Side-chain edits in a minibinder for an NAD(P)-binding domain-containing protein

The target is an NAD(P)-binding domain-containing protein from the Terrabacteria group.

Target sequence: MKIFLIGATGRTGNDVLMQALAQNDKVVAYARHPQKLSEHSNLKVIKGELTDINRMSRAMKGCDAVLVTLGNPMSNSSGRLFTFAIPNIIKAMDNSSVKRLISLSALGVGKTYANTRYPYKMGAKGFLKGNFADHEAGENKLPESDLNWTTVHPGPLFNGHKTKKPLVRDAESGFKMPGAPRTYREDVAQVMLRIIDDPKTYGKQLIMCSKQDNVK

Starting binder sequence: VSDAVKRRRVKKLLKEVMAIIEEKMPGDLPDEREKFRRDVRRVIREGRFELAHDMLVVMNPAAPDDPEFSLD

The predicted pose of the binder on its target:
């Protein structure tokens, strides 16, 4: 598979990159500051900005999917990263005719707020709400697009080895996530790569976590 | 890692998380924040240190990458 990856320099994005390369996928990594991405025979690195729609469009041509693993730090609660980046990515994909988009979001964004429980729900409506509003504003453009999009909404991200079967549910199922869920970044990467060619996930918001200990 | 060490770590983390909440949301959600503090203290008294840690992490998303906040 050939993957256009935005966010490869982030922790989750690097896990996506490593797992994709380990399974012999070809990766085009598009990054503003790609200085730590090593050479690999299946990896092409393109330095660019998320405002450069034409550069993204040319770089993604011939890819099977676009994977987005961008993240805003907690301290930037008034940031507008997703508000501008998602529409720009949609336009670049329209211009390139790449239809598959998988974008990393968070549990509690938009409709997935209904899938939260205390204490996570308190954080989602409190100090996380700025970052979640940015995600929602950008992601609200996805249903209006012609893309085969999926958003992935993990609970709190931890370092840890991927599990065999992380919990994944359609947000519209009404499933209630545990109040203190644990999600390994390696599991987020595993799920994002696995669903590229799964049409059952088209137009879906998927909620996930790695462990359900502490909720039984 | 002993239960005594785990207890000290989650007690320290609770103080730090409550300070971050006050800094980021001064005066906001006062009843919910006090309930949260009480629930975490109860979980710590019950010796359920992994649950206490995971409850605190949802209020400080940076904590999972910080070795000081790890119970492992």
């Amino acid at each position: 598979m050939k993957i256009f990856l935005i966010g490869a320099t982030g922790r989750t994005g690097n896990d996506v990159l490593m797992q994709a390369l380990a399974q012999n996928d070809k990766v085009v990594a598009y990054a503003r500051h790609p200085q730590k991405l090593s050479e690999h025979s299946n990896l092409k690195v393109i330095k660019g900005e998320l405002t450069d729609i034409n550069r993204m469009s040319r770089a993604m041509k011939g890819c099977d999917a676009v994977l987005v693993t961008l993240g805003n730090p907690m301290s930037n609660s008034s940031g507008r990263l997703f508000t501008f980046a998602i529409p720009n990515i949609i336009k670049a994909m329209d211009n390139s005719s790449v239809k598959r988009l998988i974008s990393l979001s968070a549990l509690g964004v938009g409709k997935t707020y209904a899938n939260t429980r205390y204490p996570y729900k308190m954080g989602a409506k409190g100090f996380l709400k700025g970052n979640f509003a940015d995600h929602e504003a950008g992601e609200n453009k996805l249903p209006e697009s012609d893309l085969n999009w999926t958003t992935v909404h993990p609970g709190p991200l931890f370092n840890g080895h991927k599990t065999k079967k992380p919990l994944v549910r359609d947000a519209e199922s009404g499933f209630k996530m545990p109040g203190a869920p644990r999600t390994y970044r390696e599991d987020v990467a595993q799920v994002m790569l696995r669903i590229i060619d799964d049409p059952k996930t088209y137009g879906k918001q998927l909620i996930m976590c790695s462990k359900q200990d502490n909720v039984k | 890692v002993s239960d005594a060490v785990k207890r000290r770590r989650v007690k320290k983390l609770l103080k730090e998380v409550m300070a971050i909440i006050e800094e980021k949301m001064p005066g906001d959600l006062p009843d919910e924040r006090e309930k949260f503090r009480r629930d975490v203290r109860r979980v710590i008294r019950e010796g359920r240190f992994e649950l206490a840690h995971d409850m605190l992490v949802v209020m400080n998303p940076a904590a999972p990458d910080d070795p000081e906040f790890s119970l492992d």

Every structure here, and the effect of every edit, is predicted by computation rather than measured.

What happens with D65L, which replaces a binder loop aspartate that lies against the target's R11 and forms salt bridges with both R11 and R185? The edit is expected to make little difference, so the starting design remains the running best. Leucine only grazes the two arginines. The salt bridges seem dispensable, perhaps because charges on a loop can be about as well satisfied by water as by each other.

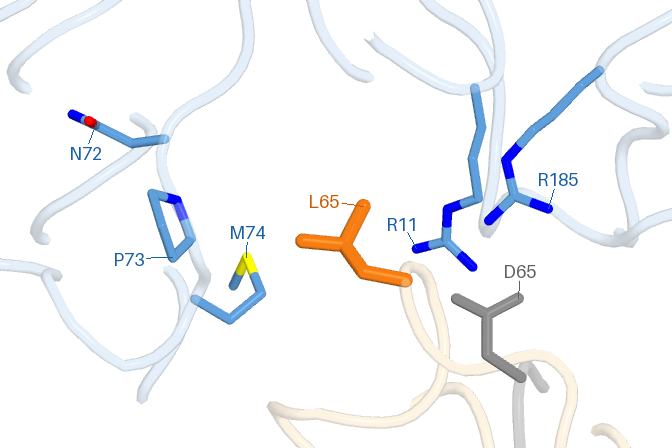
D65L, with the old binder laid onto the new pose, the old side chain gray, the new one orange and target residues, including R11 and R185, blue. Dashes in these pictures mark polar contacts in a single prediction; the text goes by what most predictions agree on, which may be fewer bonds.

What about D28I, at a binder loop position where aspartate has no steady contact with the target? This is expected to help a great deal, and the mutant becomes the running best. Isoleucine rests against the target's M122, while elsewhere the binder's V57 gains target P156 and its L29, M59 and P61 lose contacts. The likely benefit is that a nonpolar side chain can cover a methionine that a carboxylate suits poorly.

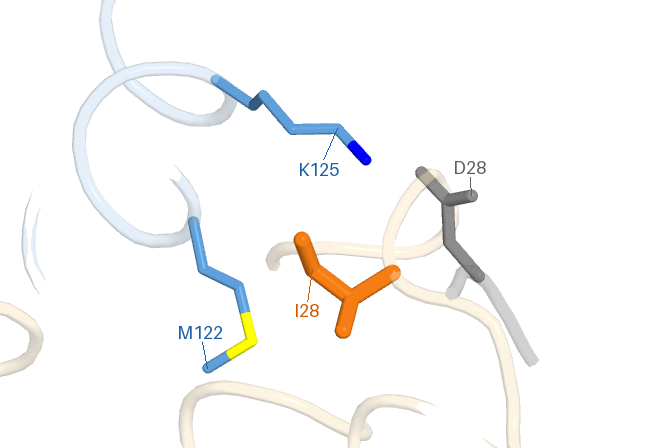
D28I near target M122 and K125, with the old binder laid onto the new pose.

With I28 carried forward, how does L51A+H53L fare? Both edits lie in the binder's third helix, where L51 touches the target's N214 and V215, and H53 touches its F158. The pair is expected to hurt and is set aside. A51 just brushes target V215, and L53 leaves F158 for a faint contact with target R182. Lost packing is a plausible cause, though either edit could be responsible.

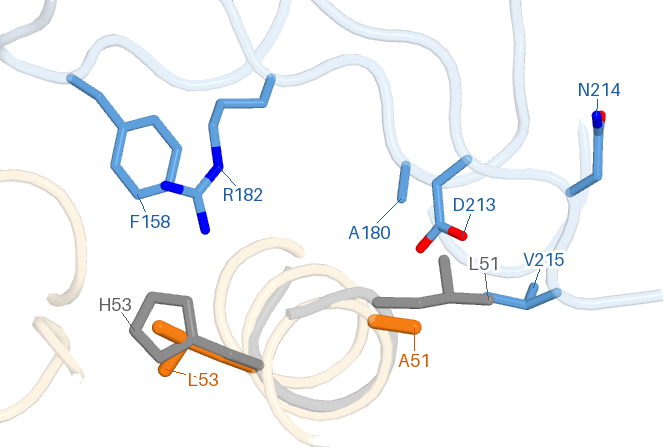
L51A+H53L, with target residues including F158, R182, N214 and V215.

Does it matter if D31E lengthens an acidic side chain in the binder's second helix, one with no steady target contact? No real change is expected, and the running best stands. Glutamate finds no partner either. A few contacts shift elsewhere, but keeping the same charge away from the interface probably leaves the target facing much the same surface.

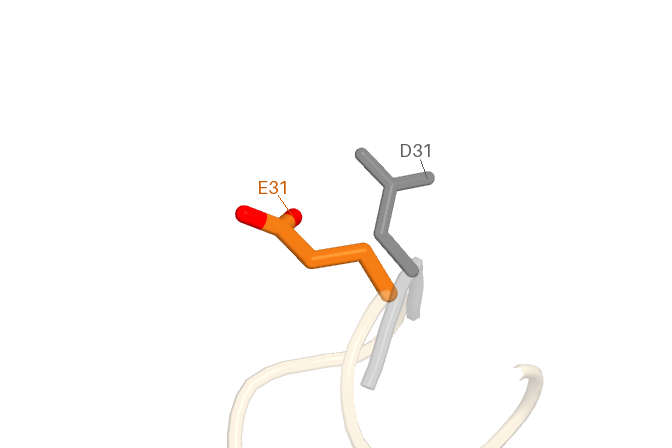
D31E, with no target residue close enough to be drawn.

The binder's E50, in the third helix, only grazes the target's R182, so what should we expect from E50Y? It is expected to hurt badly, and we keep the glutamate. The mutant cannot be placed on the target with confidence, leaving no new contacts to interpret. One inference is that the negative charge matters near the arginine, since electrostatic attraction does not require tight packing.

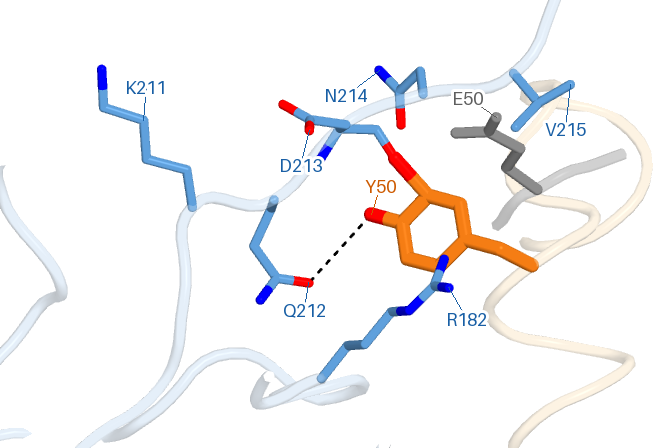
E50Y, with target residues including R182 and K211.

What if D31K reverses the charge of the binder's second-helix aspartate that has no steady target partner? The predicted result is about level with the running best, which stays as it is. Lysine makes no lasting contact, although the binder's P61 picks up target M74. With aspartate, glutamate and lysine faring alike, the sign of the charge here appears unimportant.

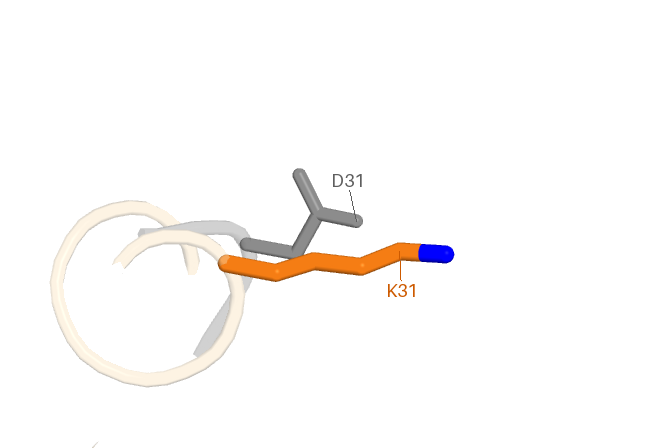
D31K, with no target residue near enough to show.

How about H53L+M59D in the binder's third helix, where H53 lies against the target's F158 and M59 against its M122 and G123? Together these edits are expected to hurt severely, and neither is kept. No reliable bound arrangement emerges. Pressing a carboxylate against a nonpolar stretch of target helix would cost it its water, which makes M59D a reasonable suspect, but this mutant cannot separate its effect from that of H53L.

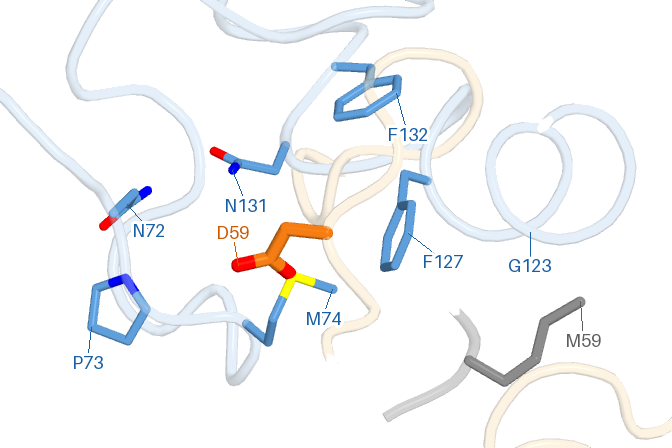
M59D, with the mutant laid onto the earlier design's pose and target residues including G123, F127 and F132.

What does L14F do, putting an aromatic ring in the binder's first helix where leucine has no steady target contact? It is expected neither to help nor to hurt, so leucine stays. Phenylalanine also remains clear of the target, and the binder's L51 loses its contact with target V215. The binder can apparently accommodate the extra bulk, but the interface has no use for it.

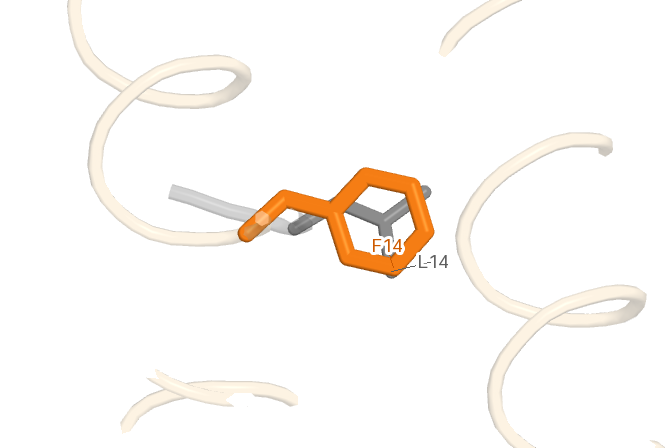
L14F, with no target residue within drawing range.

The binder's K35, in the second helix, lies against the target's Y118; how does K35F fare beside that ring? The edit is expected to hurt, and it is dropped. Phenylalanine still touches Y118, but the binder shifts on the target, its P61 gaining target M74 and its P64 losing target F158. A rigid ring may demand an adjustment that flexible lysine does not, so pairing two aromatics is no guarantee of a better fit.

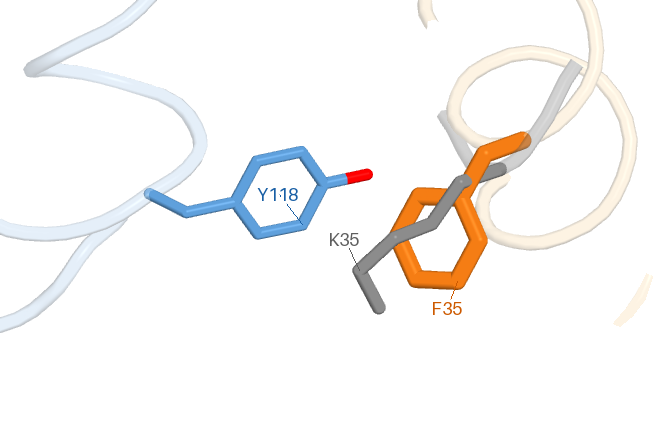
K35F beside the target's Y118.

What does E50M bring, placing a flexible, uncharged side chain where the binder's third-helix glutamate brushes the target's R182? This edit is expected to hurt greatly, and E50 is retained. The mutant has no dependable placement on the target. Tyrosine and methionine differ widely in shape, yet both remove the carboxylate, which strengthens the inference that this position needs its charge.

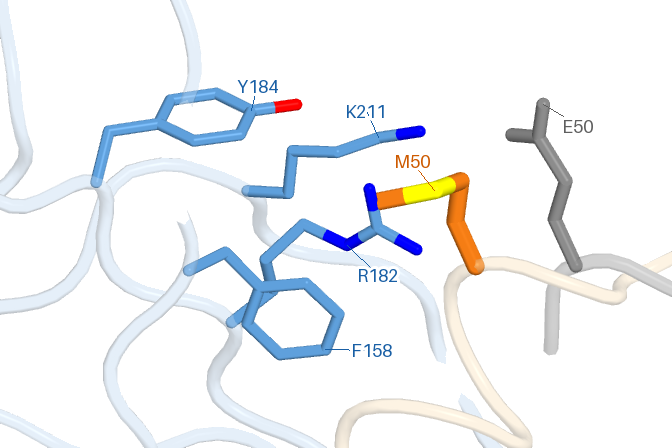
E50M, with the mutant laid onto the earlier design's pose and target residues including R182 and K211.

And D65Y, which puts a ring in place of the binder loop aspartate that pairs with the target's R11 and R185? Little change is expected, and the running best holds. Tyrosine makes only glancing contacts with target R11, L157, F158 and R185, while the binder's P64 comes away from F158. As with leucine, giving up these salt bridges seems to cost little, and nothing substantial replaces them.

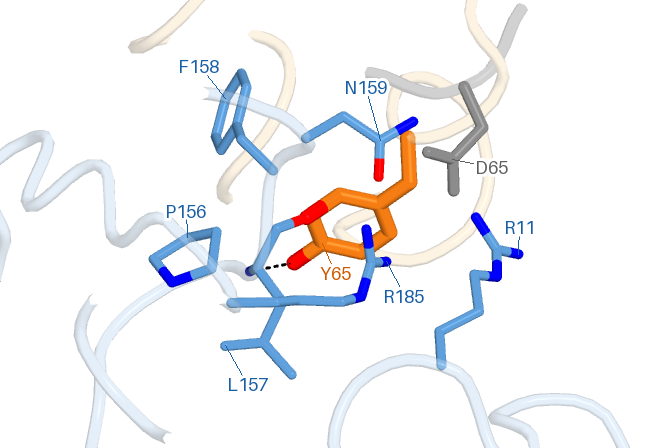
D65Y, with target residues including R11, L157, F158 and R185.

What happens when M59Q alone changes the binder's third-helix methionine that covers the target's M122 and G123? It is expected to hurt a great deal, so methionine stays. The prediction gives no trustworthy bound position. Glutamine is close to methionine in size, but its amide needs hydrogen-bond partners that this patch probably cannot supply. A need for nonpolar character would also fit the earlier mutant containing M59D.

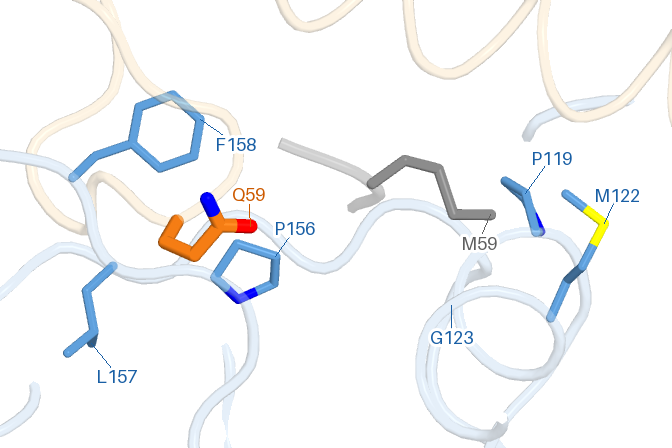
M59Q, with the mutant laid onto the earlier design's pose and target residues including P119, M122 and G123.

How does the binder take V43L+V57L, which enlarges two of its valines? V43, in the second helix, has no steady target contact, while V57, in the third, sits against the target's P156 and F158. The combination is expected to hurt and is not carried forward. L43 stays off the target, L57 keeps F158 but loses P156, and the binder's H53 also loses F158, despite some gains elsewhere. Leucine may fit this target loop less neatly, though an effect of V43L within the binder cannot be excluded.

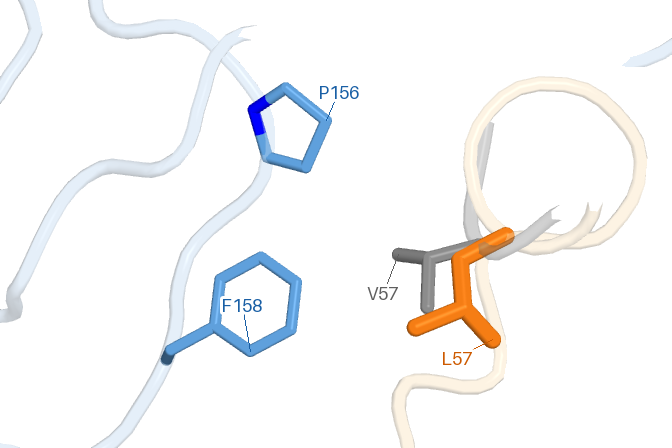
V57L beside the target's P156 and F158.

What follows from D54L, at a third-helix position where the binder's aspartate forms a salt bridge with the target's R182? The edit is expected to hurt severely, and the running best is unchanged. No convincing complex is predicted. D54 sits one helical turn from the binder's E50, so the two acids probably work together to complement this positive part of the target, a job leucine cannot do.

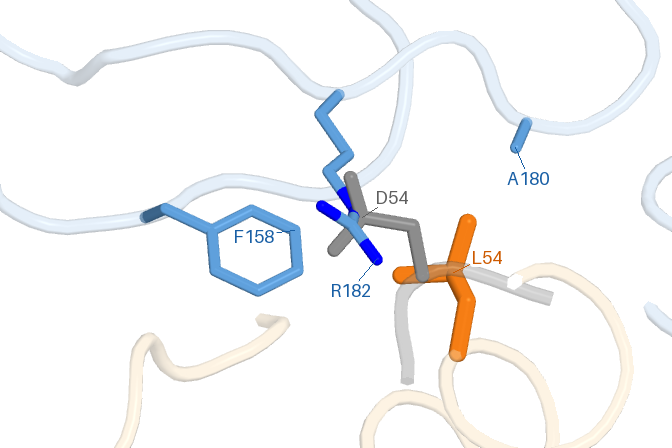
D54L, with the target's F158, A180 and R182.

What about V58M, which lengthens a binder third-helix residue resting on the target's Y120? The expected effect is about nil, and the edit is not adopted. Methionine reaches target P119, P156 and A180 as well as Y120, but the binder's H53 loses target F158 and its V57 loses P156. Those changes may offset each other: a side chain can touch more of the target without improving the whole interface.

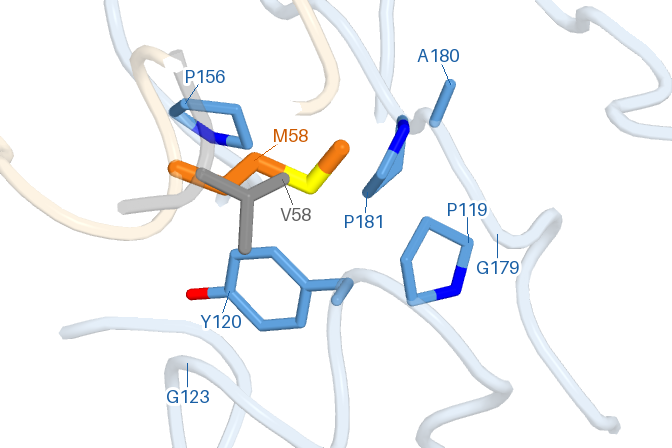
V58M, with target residues including P119, Y120, P156 and A180.

How does V1M+V58I compare, changing both the binder's first residue, which has no steady target contact, and its valine against target Y120? This pair is expected to help, giving a new running best. M1 stays away from the target, while I58 touches target P119 and Y120. The binder's I28 gains target G126 and its P61 gains M74, although its V57 loses P156. Isoleucine may add useful bulk while preserving valine's branched shape, but neither edit is tested alone, so the credit belongs to the pair.

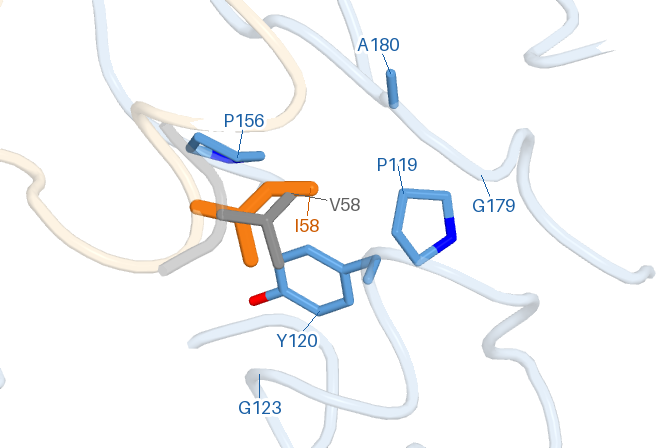
V58I, with target residues including P119, Y120 and G123.

With both of those edits in place, what does P64A do to a binder loop whose proline lies against the target's F158? It is expected to help, and this mutant takes over as the running best. Alanine keeps the F158 contact. Next door, the binder's D65 now touches target F158 and N159 and hydrogen-bonds to the N159 backbone, while its P61 leaves target M74. Removing the proline ring plausibly frees the loop to settle along the target.

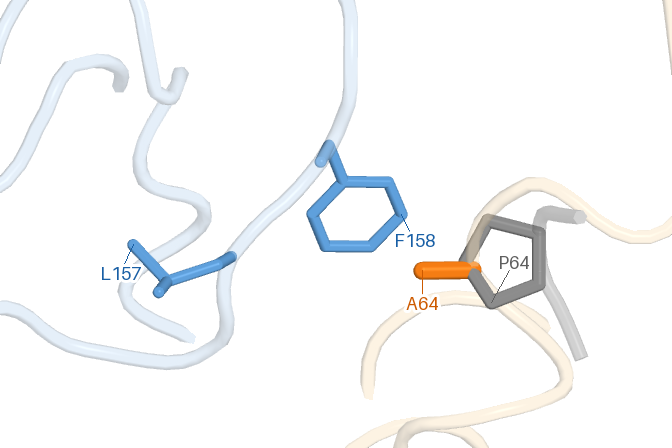
P64A beside the target's L157 and F158.

What comes of G27D, which adds an acid where a binder loop glycine just brushes the target's K125? It is expected to leave things much as they are, and it is not kept. D27 makes a backbone hydrogen bond to K125, and lies against target K129 in a salt bridge, while the binder's L51 gains target V215. These favorable-looking contacts do not explain the lack of improvement.

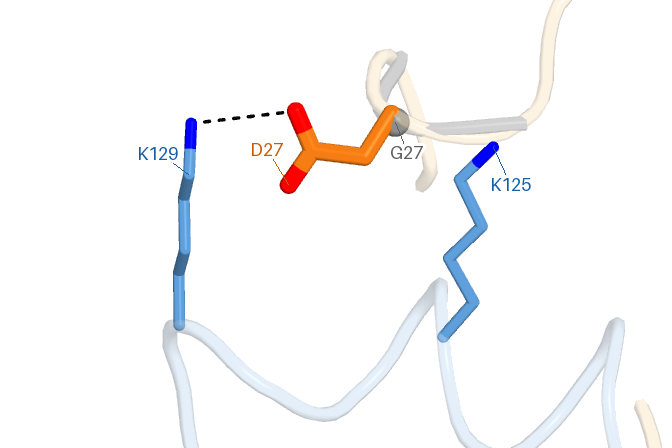
G27D, with the target's K125 and K129.

The best design overall carries V1M+D28I+V58I+P64A. It has a confidently predicted interface and is expected to do far better than the start.

Its sequence is: MSDAVKRRRVKKLLKEVMAIIEEKMPGILPDEREKFRRDVRRVIREGRFELAHDMLVIMNPAAADDPEFSLD

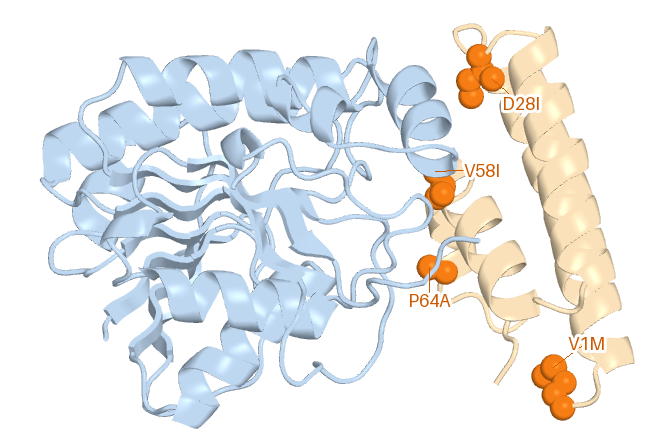
The whole final complex, with the target pale blue, the binder pale orange and side chains that differ from the start as orange spheres.

So what does this target want from a binder? The predictions favor nonpolar cover for the target helix running from P119 to F127. That means isoleucine at binder position 28 against target M122 and G126, and methionine at 59 against M122 and G123. Position 58 suits a nonpolar side chain against target P119 and Y120, with isoleucine favored as part of a paired edit. The binder's M25, F36 and M55 complete this cover, and its E32 and D39 make polar contacts with target K125 and Y118 respectively, though none of these is tested by an edit.

The predictions also favor acids at binder positions 50 and 54, which in the best design both form salt bridges with target R182, with E50 reaching K211 too. Around target F158, they favor keeping the binder's H53 and V57, on the evidence of paired edits, and placing alanine at 64. Binder positions 14, 27, 31 and 65 tolerate the replacements tried without gaining from them. The changes to avoid are removing either acid facing target R182, making binder position 59 polar, and replacing the binder's flexible K35 with phenylalanine beside target Y118.